Antibody edits against an Albimonas DUF2849 protein

The target is a DUF2849 domain-containing protein from Albimonas: MAKTFKPVVLTANALEGGEAVWWTGAGWSPRFAEACPARSDDEARMFETLGMAPLFERMVVGPYLAEVEMTEQGLVPGSRREAIRADAAPTFDYLVGAGAREKAA

The starting antibody Fv, with heavy and light chains each numbered sequentially, is: VH: QVQLVQSGAEVKKPGSSVKVSCKASGYTSRFYLLEWVRQAPGQGLEWMGIILSNGRVLDYNQRFKGRVTITADESTSTAYMELSSLRSEDTAVYYCARHNPEFFTYIDLWGQGTLVTVSS VL: DIVMTQTPLSLSVTPGQPASISCRSSQSLLLRSGKTQLHWYLQKPGQSPQLLIYELSNRASGVPDRFSGSGSGTDFTLKISRVEAEDVGVYYCMQLIELPLTFGQGTKLEIK

Predicted complex (target, then binder):
């Protein structure tokens, strides 16, 4: 019997602006569409630990894992609460993550 | 006993690439945050980049933009750092180091170092 | 980037005498939790760096109590109450509050 992993994303609120932000794999973004889903239970636990790292304390508050759905059109918030948070994104990107990003291939 | 064991010393020509490995052994946690730091002869420590054990890079030092690639193989508990377009100034000891696994608060373990010598 | 500045860069000490190393950061290293993300490392000759003091004042496992760390805000001090021959090496302070991670320039401790 196979376990079904429910996809999650790491989310928090920006310390200064209070808006919802989403972990992209390389930083925090106000755009839900840029969120990086955890690929397994192990990765979800890692994201949870990462959200609590001192590296992020001056940028975000209240990190937690939020359920999402994977669709053909992309990620969809897994609850009404998260959908409201995702829709509240500002129209410009003024919050850059902890400087994390991948090297271009 | 928890250890980070790095690959052996290398001698390289300018313009080539080097790939240094770092194997984690004796770990009780599967989740760690690992970084690469180098030290040129007689110089201080210079941070290069940081990766999660699942292979997701968090950041590179912009000084190395385009030349450094950090990867991890979860199945072998091994991380890699590849530095391309080598110059004589890249001669250094390269270290992998891990953050304390509880909350990634400080570096608590260093590899033994890998000397990379770049000479014509 | 947070700049970490150590003084002195070199220190020569008679065995049994105290030593003091200063580290200054360009920004506060204090978190809302009350923890200060300032760490000290010792690199003995020919060795990798090793953790000495974490979160301002906590000695790592196996570190003698003659080592102590203190400070607040942006000014930090590592003290050795009585220097021994095994203490020779280069001492680094490091911040872990934001990327890129940064180190002080190092302070070389020698026995005279």
């Amino acid at each position: 019997m196979a376990k079904t992993f429910k996809p999650v994303v790491l989310t928090a609120n920006a310390l200064e602006g209070g808006e919802a932000v989403w972990w992209t794999g390389a930083g925090w973004s106000p755009r839900f569409a840029e969120a990086c889903p955890a690929r397994s239970d192990d990765e979800a636990r890692m994201f949870e630990t990462l959200g609590m790292a001192p590296l992020f304390e001056r940028m975000v508050v209240g990190p937690y894992l939020a359920e999402v759905e994977m669709t053909e059109q992309g990620l969809v918030p897994g609850s009404r609460r998260e959908a409201i948070r995702a829709d509240a994104a500002p129209t410009f990107d003024y919050l850059v993550g902890a400087g994390a990003r991948e090297k271009a291939a | 006993q928890v250890q980070l064991v790095q690959s052996g010393a290398e001698v390289k020509k300018p313009g080539s690439s080097v790939k240094v490995s770092c194997k984690a052994s004796g770990y009780t946690s599967r989740f760690y945050l690992l970084e690469w730091v180098r030290q040129a002869p007689g110089q201080g420590l210079e941070w290069m980049g940081i990766i999660l054990s699942n292979g997701r890079v968090l950041d590179y030092n912009q000084r190395f933009k385009g030349r450094v690639t950090i990867t991890a193989d979860e199945s072998t508990s091994t991380a890699y750092m590849e530095l391309s377009s080598l110059r004589s100034e890249d001669t250094a000891v390269y270290y992998c180091a891990r953050h304390n696994p509880e909350f990634f608060t400080y570096i608590d373990l260093w590899g033994q170092g890998t000397l990379v010598t770049v000479s014509s | 980037d947070i700049v970490m500045t150590q003084t002195p860069l070199s220190l020569s000490v008679t065995p049994g005498q105290p030593a003091s190393i200063s580290c200054r950061s360009s920004q506060s290293l204090l978190l809302r939790s009350g923890k200060t993300q300032l760490h000290w490392y010792l690199q003995k000759p020919g060795q990798s760096p090793q953790l000495l003091i974490y979160e301002l004042s906590n000695r790592a496992s196996g570190v003698p109590d003659r080592f102590s760390g203190s400070g607040s805000g942006t000014d930090f001090t590592l003290k050795i109450s009585r220097v021994e021959a095994e203490d020779v090496g280069v001492y680094y302070c490091m911040q872990l509050i934001e990327l890129p991670l940064t180190f002080g320039q190092g302070t070389k401790l020698e026995i005279k």

Every structure and outcome here is a prediction from a structural model, and none has been checked by experiment.

What happens when heavy L52S in CDR-H2 is paired with light I97G in CDR-L3? The pair is expected to hurt, so the starting design remains the template, the design on which the next edits are made. Heavy Leu52 lies against target Met46 and Leu50, whereas serine, in a shifted pose, hydrogen-bonds to the backbone of target Gly25 and touches Ala26. Light Ile97 rests against target Arg58, which glycine only grazes. Both edits remove hydrophobic bulk, a plausible cause of the loss, though their shares cannot be separated.

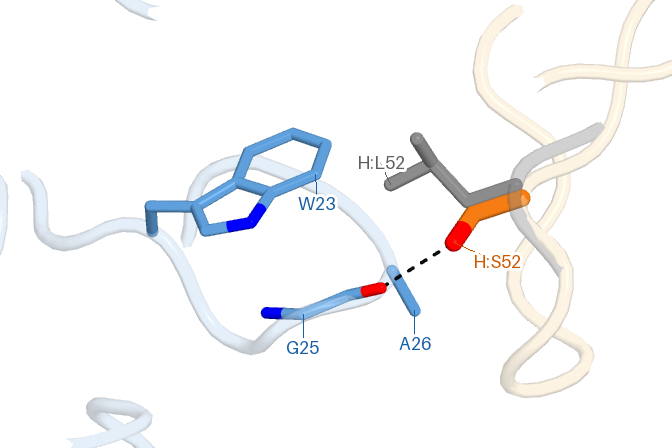
Heavy L52S near target Trp23, Gly25 and Ala26, with the old binder laid onto the new pose, the old side chain in gray, the new one in orange and target residues in blue. Dashes in these pictures mark polar contacts in a single prediction; the text goes by what most predictions agree on, which may be fewer bonds.

What about heavy N54G together with light L101D? By the model, this mutant is about as likely to bind as the template, which stays as it is. Heavy Asn54 in CDR-H2 hydrogen-bonds to target Glu43 and touches Met46, and glycine does neither. Light Leu101 in CDR-L3 only brushes target Leu55, and aspartate finds no lasting partner. New contacts elsewhere, including heavy Phe31 against target Glu43, may offset the losses.

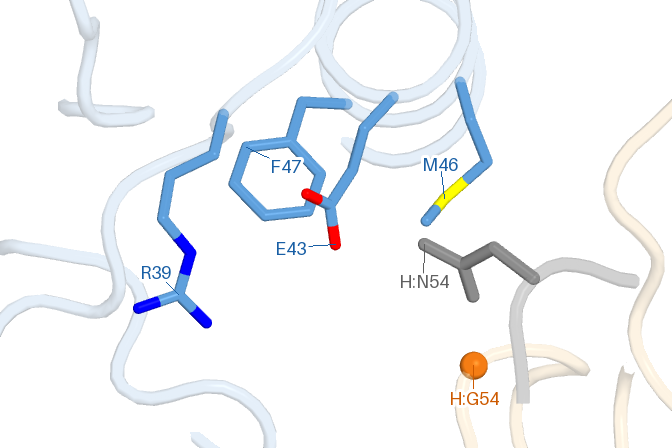
Heavy N54G with target Arg39, Glu43, Met46 and Phe47.

How does the design fare with heavy R56N and heavy F103L? It is more likely to bind, by the model, and this mutant becomes the template. Heavy Arg56 in CDR-H2 touches target Cys36 and Phe47 and forms a salt bridge with Glu43, but it also sits near the positive charge of target Arg39. The shorter, neutral asparagine settles against target Gly25 and hydrogen-bonds to its backbone.

In CDR-H3, heavy Phe103 contacts target Met52, while leucine only skims Thr49, Ala53 and Pro54. Its neighbor, heavy Phe104, picks up target Met46. Relief of charge repulsion may contribute to the gain, but neither edit is tested alone, so the credit belongs to the pair.

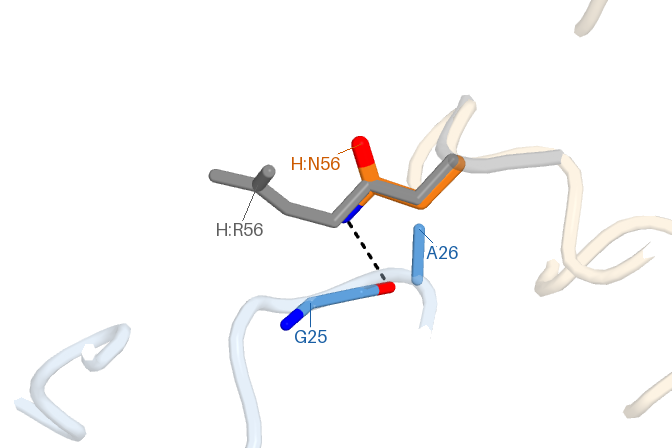
Heavy R56N beside target Gly25 and Ala26, with the old binder superimposed on the new pose.

What does light L31R do in CDR-L1? It is expected to help, and it joins the template. Leucine offers only nonpolar contact to target Pro54, Glu57 and Arg58. Arginine still lies along target Pro54 and Glu57, and it adds a salt bridge to Glu57 and a hydrogen bond to the backbone of Met52. A long stem ending in a charged hydrogen-bond donor seems well suited to this mixed surface. Next door, light Arg32 gains its own salt bridge to target Glu57 and a hydrogen bond to the backbone of Val60.

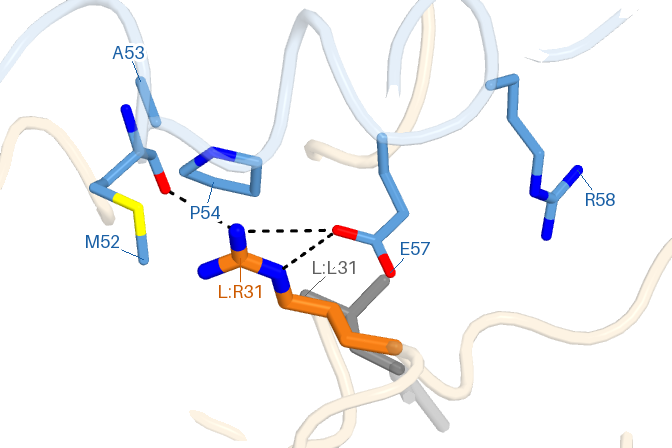
Light L31R with target Met52, Ala53, Pro54, Glu57 and Arg58.

How does CDR-H2 respond to heavy L58D? The model makes this mutant far less likely to bind, and the template keeps its leucine. Heavy Leu58 sits against the ring of target Trp23, while aspartate loses that contact and only grazes Leu55. The pose shifts, pulling heavy Leu52 off target Met46 and bringing heavy Arg30 near the like charge of target Arg39. A short, charged side chain is probably a poor substitute for a hydrophobic one that helps hold the loop in place.

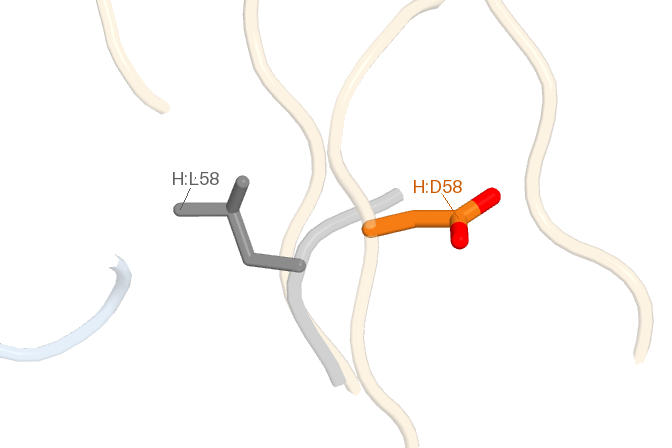
Heavy L58D, with the old binder laid onto the new pose and no target residue near enough to draw.

What comes of combining light S28E and light R31I in CDR-L1? Together they are expected to hurt, and neither is kept. Light position 28 hydrogen-bonds to target Arg58 through its own backbone, so glutamate preserves that bond. Isoleucine at light 31 still touches target Pro54 and Glu57, but it cannot form the salt bridge or the hydrogen bond to Met52. Those losses are the likelier explanation, given how leucine fares there, although the glutamate may also play a part.

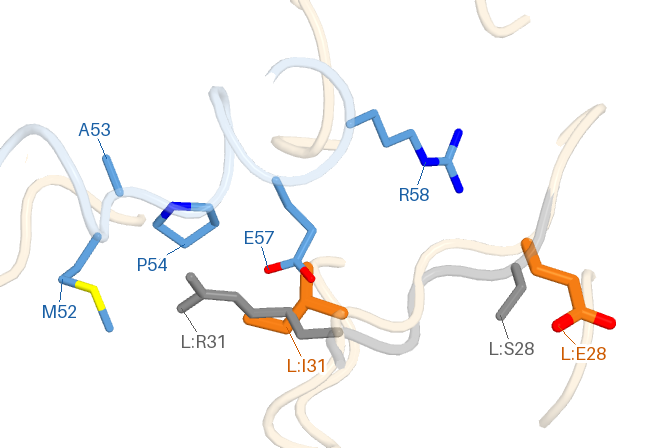
Light R31I and S28E with target Met52, Ala53, Pro54, Glu57 and Arg58.

And light I97T, on its own in CDR-L3? This edit is expected to hurt badly and is left out. Light Ile97 lies against target Glu57 and Arg58, whereas threonine retains only Arg58. The smaller, more polar side chain may cover the carbon stems of these charged residues less well. That fits the earlier mutant with glycine here, but such a modest change in contacts does not fully explain so large a drop.

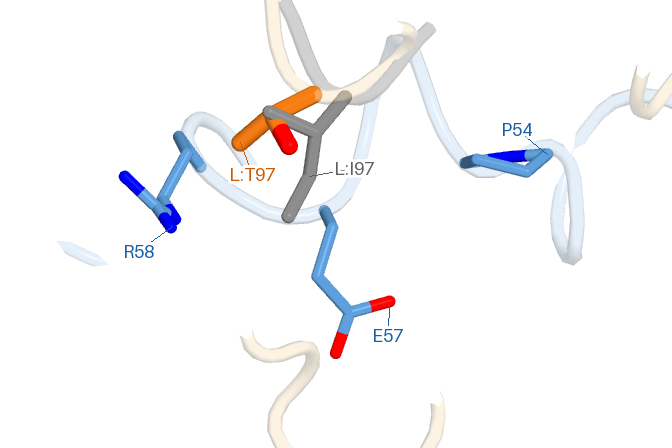
Light I97T with target Pro54, Glu57 and Arg58.

What is the effect of heavy Y32R in CDR-H1? By the model, the mutant is more likely to bind, and it takes over as the template. Heavy Tyr32 has no lasting contact with the target, while arginine reaches target Met46. Heavy Asn54 also regains that methionine, as heavy Phe31 lets go of target Asp42, Glu43 and Met46. No new salt bridge appears, so the benefit may come from how the flexible side chain fits against this helix.

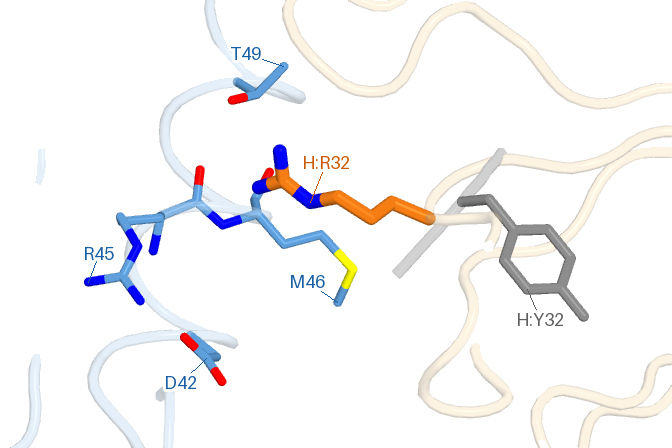
Heavy Y32R with target Asp42, Arg45, Met46 and Thr49.

What follows from shortening a CDR-L1 side chain with light Q37N? The edit is expected to make little difference, and the template is unchanged. Light Gln37 rests on target Pro54, which asparagine scarcely reaches. Nearby contacts rearrange: light Glu98 gains a salt bridge to target Arg58, while light Arg32 loses its bridge to target Glu57. These changes may roughly cancel.

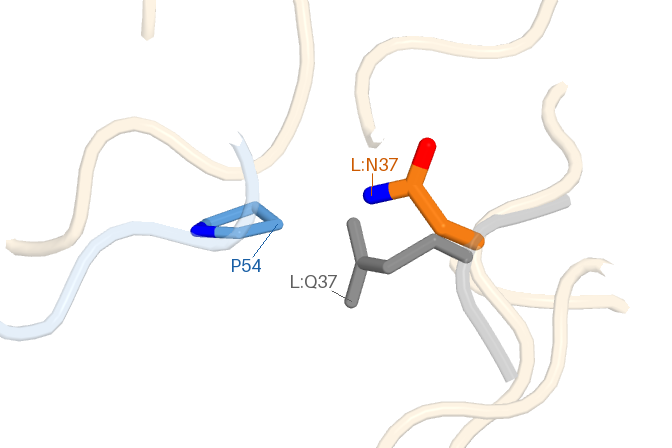
Light Q37N beside target Pro54.

How does heavy F104K play out in CDR-H3? Binding becomes far less likely, by the model, so phenylalanine stays. The ring of heavy Phe104 lies across target Thr49, Leu50 and Ala53, a largely nonpolar patch where lysine makes no stable contact. Heavy Leu52 and Asn54 also lose target Met46, and the hydrogen bond from heavy Asn54 to target Glu43 breaks. The ring probably serves as an anchor that also keeps CDR-H2 seated on the helix.

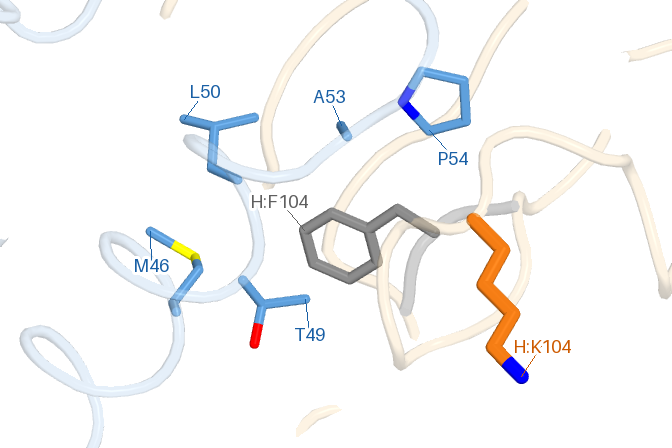
Heavy F104K with target Met46, Thr49, Leu50, Ala53 and Pro54.

What happens when heavy D59K reverses a charge in CDR-H2? The predicted chance of binding stays about level, and the edit is not adopted. Heavy Asp59 touches target Ala98, while lysine has no steady partner. Elsewhere, heavy Glu74 comes near the like charge of target Asp42. The contact with target Ala98 appears to contribute little.

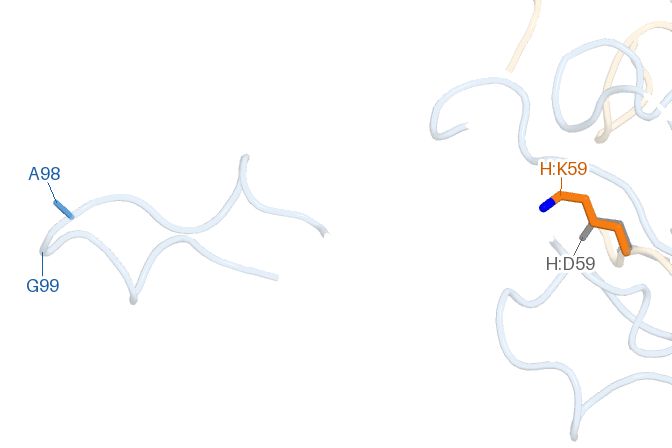
Heavy D59K with target Ala98 and Gly99.

Where does light R32N in CDR-L1 leave the design? It is about as likely to bind as before, by the model, and the template retains arginine. Light Arg32 forms a salt bridge with target Glu57 and hydrogen-bonds to the backbones of Glu57 and Val60. Asparagine gives those up, yet still touches target Glu57 and bonds to it through its own backbone. A new salt bridge from light Glu98 to target Arg58 may compensate, or the backbone may simply matter more than the side chain here.

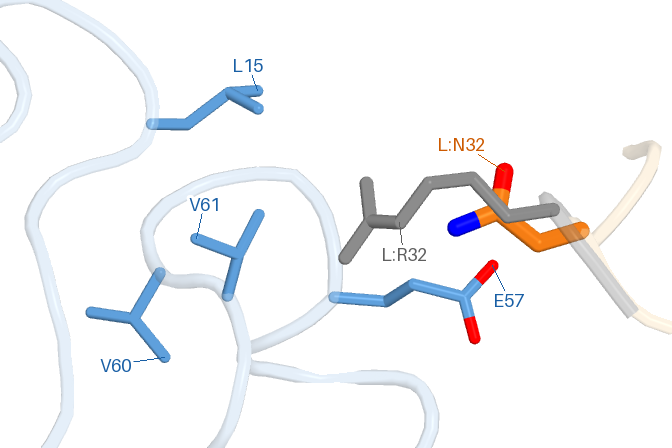
Light R32N with target Leu15, Glu57, Val60 and Val61.

What does heavy V57Y bring to CDR-H2? It is expected to hurt, and valine stays in the template. Both side chains make only glancing contact with target Gly25 and Ala26. Farther away, light Leu99 loses target Leu55 and light Gln27 gains a hydrogen bond to target Arg58. The local contacts do not explain the decline.

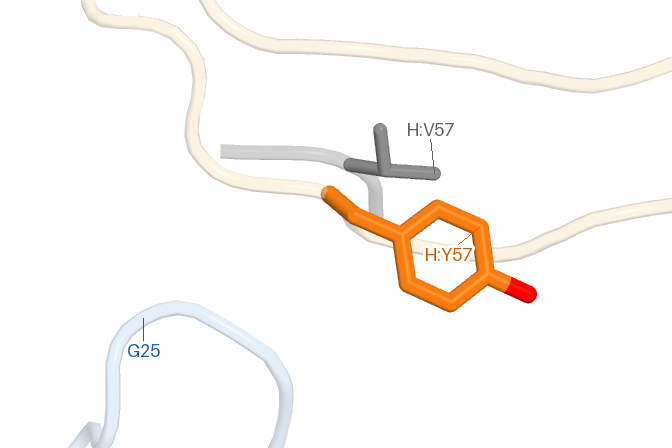
Heavy V57Y beside target Gly25.

What about tryptophans in both chains, with heavy V57W and light R31W? The model rates this mutant far less likely to bind, and both edits are dropped. It cannot be placed reliably on the target, so its contacts are unknown. Tryptophan could not reproduce the salt bridge from light Arg31 to target Glu57, and an aromatic ring at heavy 57 is already unfavorable in the tyrosine mutant. Either edit, or both, could be responsible.

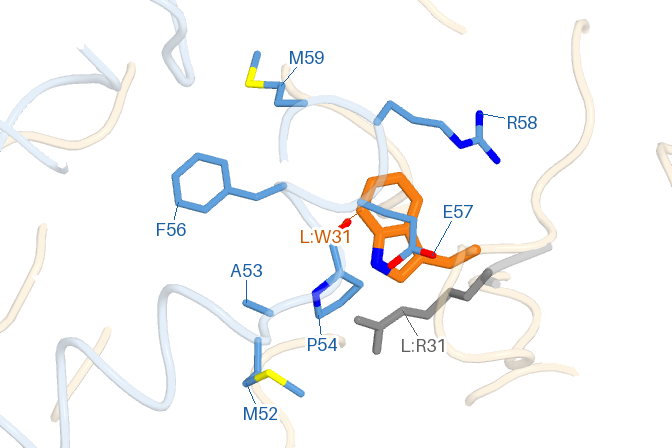
Light R31W, with the mutant laid onto the template's pose, among target Met52, Pro54, Phe56, Glu57, Arg58 and their neighbors.

How does heavy D59F compare with the template? Its expected effect is neutral, and it is not carried forward. Phenylalanine loses the aspartate's contact with target Ala98 and finds nothing lasting in its place. With acidic, basic and aromatic side chains all faring alike, this CDR-H2 position seems to have little influence.

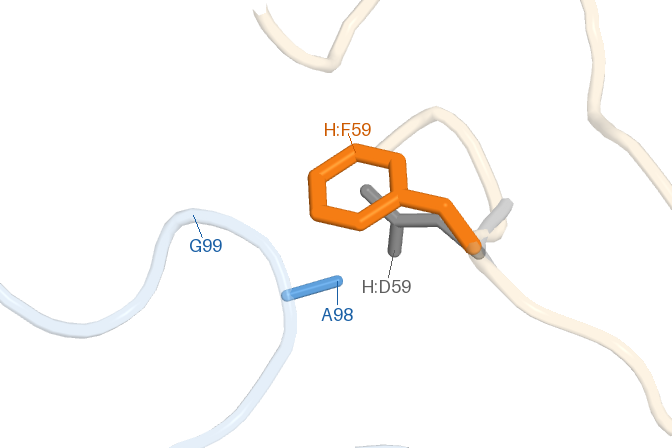
Heavy D59F with target Ala98 and Gly99.

What results from light S28Q together with light R31K? The combination is expected to hurt a great deal, and the template stands. Light Gln28 keeps the backbone hydrogen bond to target Arg58. Light Lys31 still lies against target Pro54 and Glu57, but despite its positive charge it forms neither the salt bridge to Glu57 nor the bond to the Met52 backbone. This suggests that the reach and shape of arginine's guanidinium group matter. The glutamine may share the blame, however, and the contacts do not explain why this pair fares worse than the one containing isoleucine.

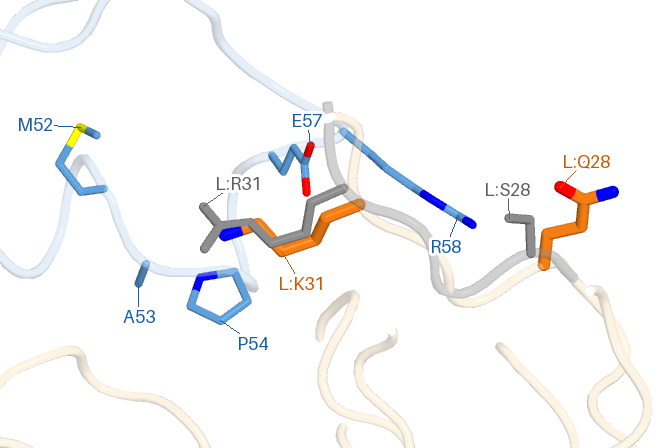
Light R31K and S28Q with target Met52, Ala53, Pro54, Glu57 and Arg58.

The best design of the series carries heavy Y32R, R56N and F103L along with light L31R, and by the model it is far more likely to bind than the starting antibody.

Its sequence is: VH: QVQLVQSGAEVKKPGSSVKVSCKASGYTSRFRLLEWVRQAPGQGLEWMGIILSNGNVLDYNQRFKGRVTITADESTSTAYMELSSLRSEDTAVYYCARHNPELFTYIDLWGQGTLVTVSS VL: DIVMTQTPLSLSVTPGQPASISCRSSQSLLRRSGKTQLHWYLQKPGQSPQLLIYELSNRASGVPDRFSGSGSGTDFTLKISRVEAEDVGVYYCMQLIELPLTFGQGTKLEIK

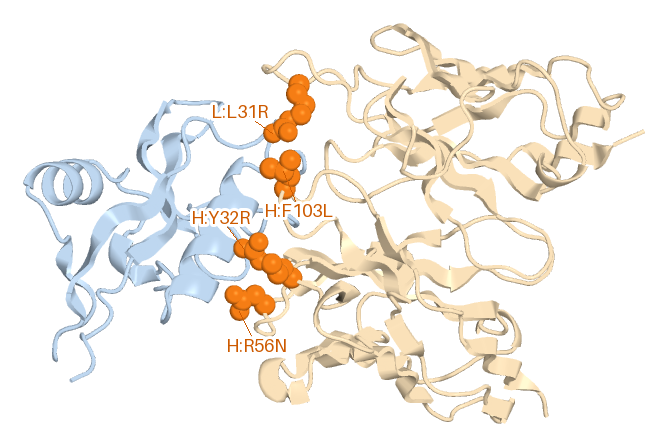
The whole final complex, with the target in pale blue, the binder in pale orange and side chains that differ from the start as orange spheres.

On the heavy chain, the predictions favor hydrophobic side chains against the target's nonpolar patches: Phe104 across target Thr49, Leu50 and Ala53, and Leu58 against target Trp23 and Leu55. Heavy Leu52, on target Met46 and Leu50, probably belongs with them, though it is changed only in a pair. Arginine is preferred to tyrosine at heavy 32, beside target Met46, and heavy Asn56 and Leu103 are favored as a combination.

On the light chain, the predictions favor a close fit around the target stretch from Met52 to Arg58. Arginine does best at light 31, where it links target Glu57 with the Met52 backbone, and isoleucine does best at light 97, against target Glu57 and Arg58. Heavy 59, light 32 and light 37 tolerate the substitutions tried, as do heavy 54 and light 101 when changed together.

The edits to avoid, by the model, are those that put a charge in place of heavy Leu58 or Phe104, a small or polar residue at light 97, or a bulky aromatic at heavy 57. Every mutant that gives up light Arg31 is also predicted to be less likely to bind, even when lysine preserves the charge.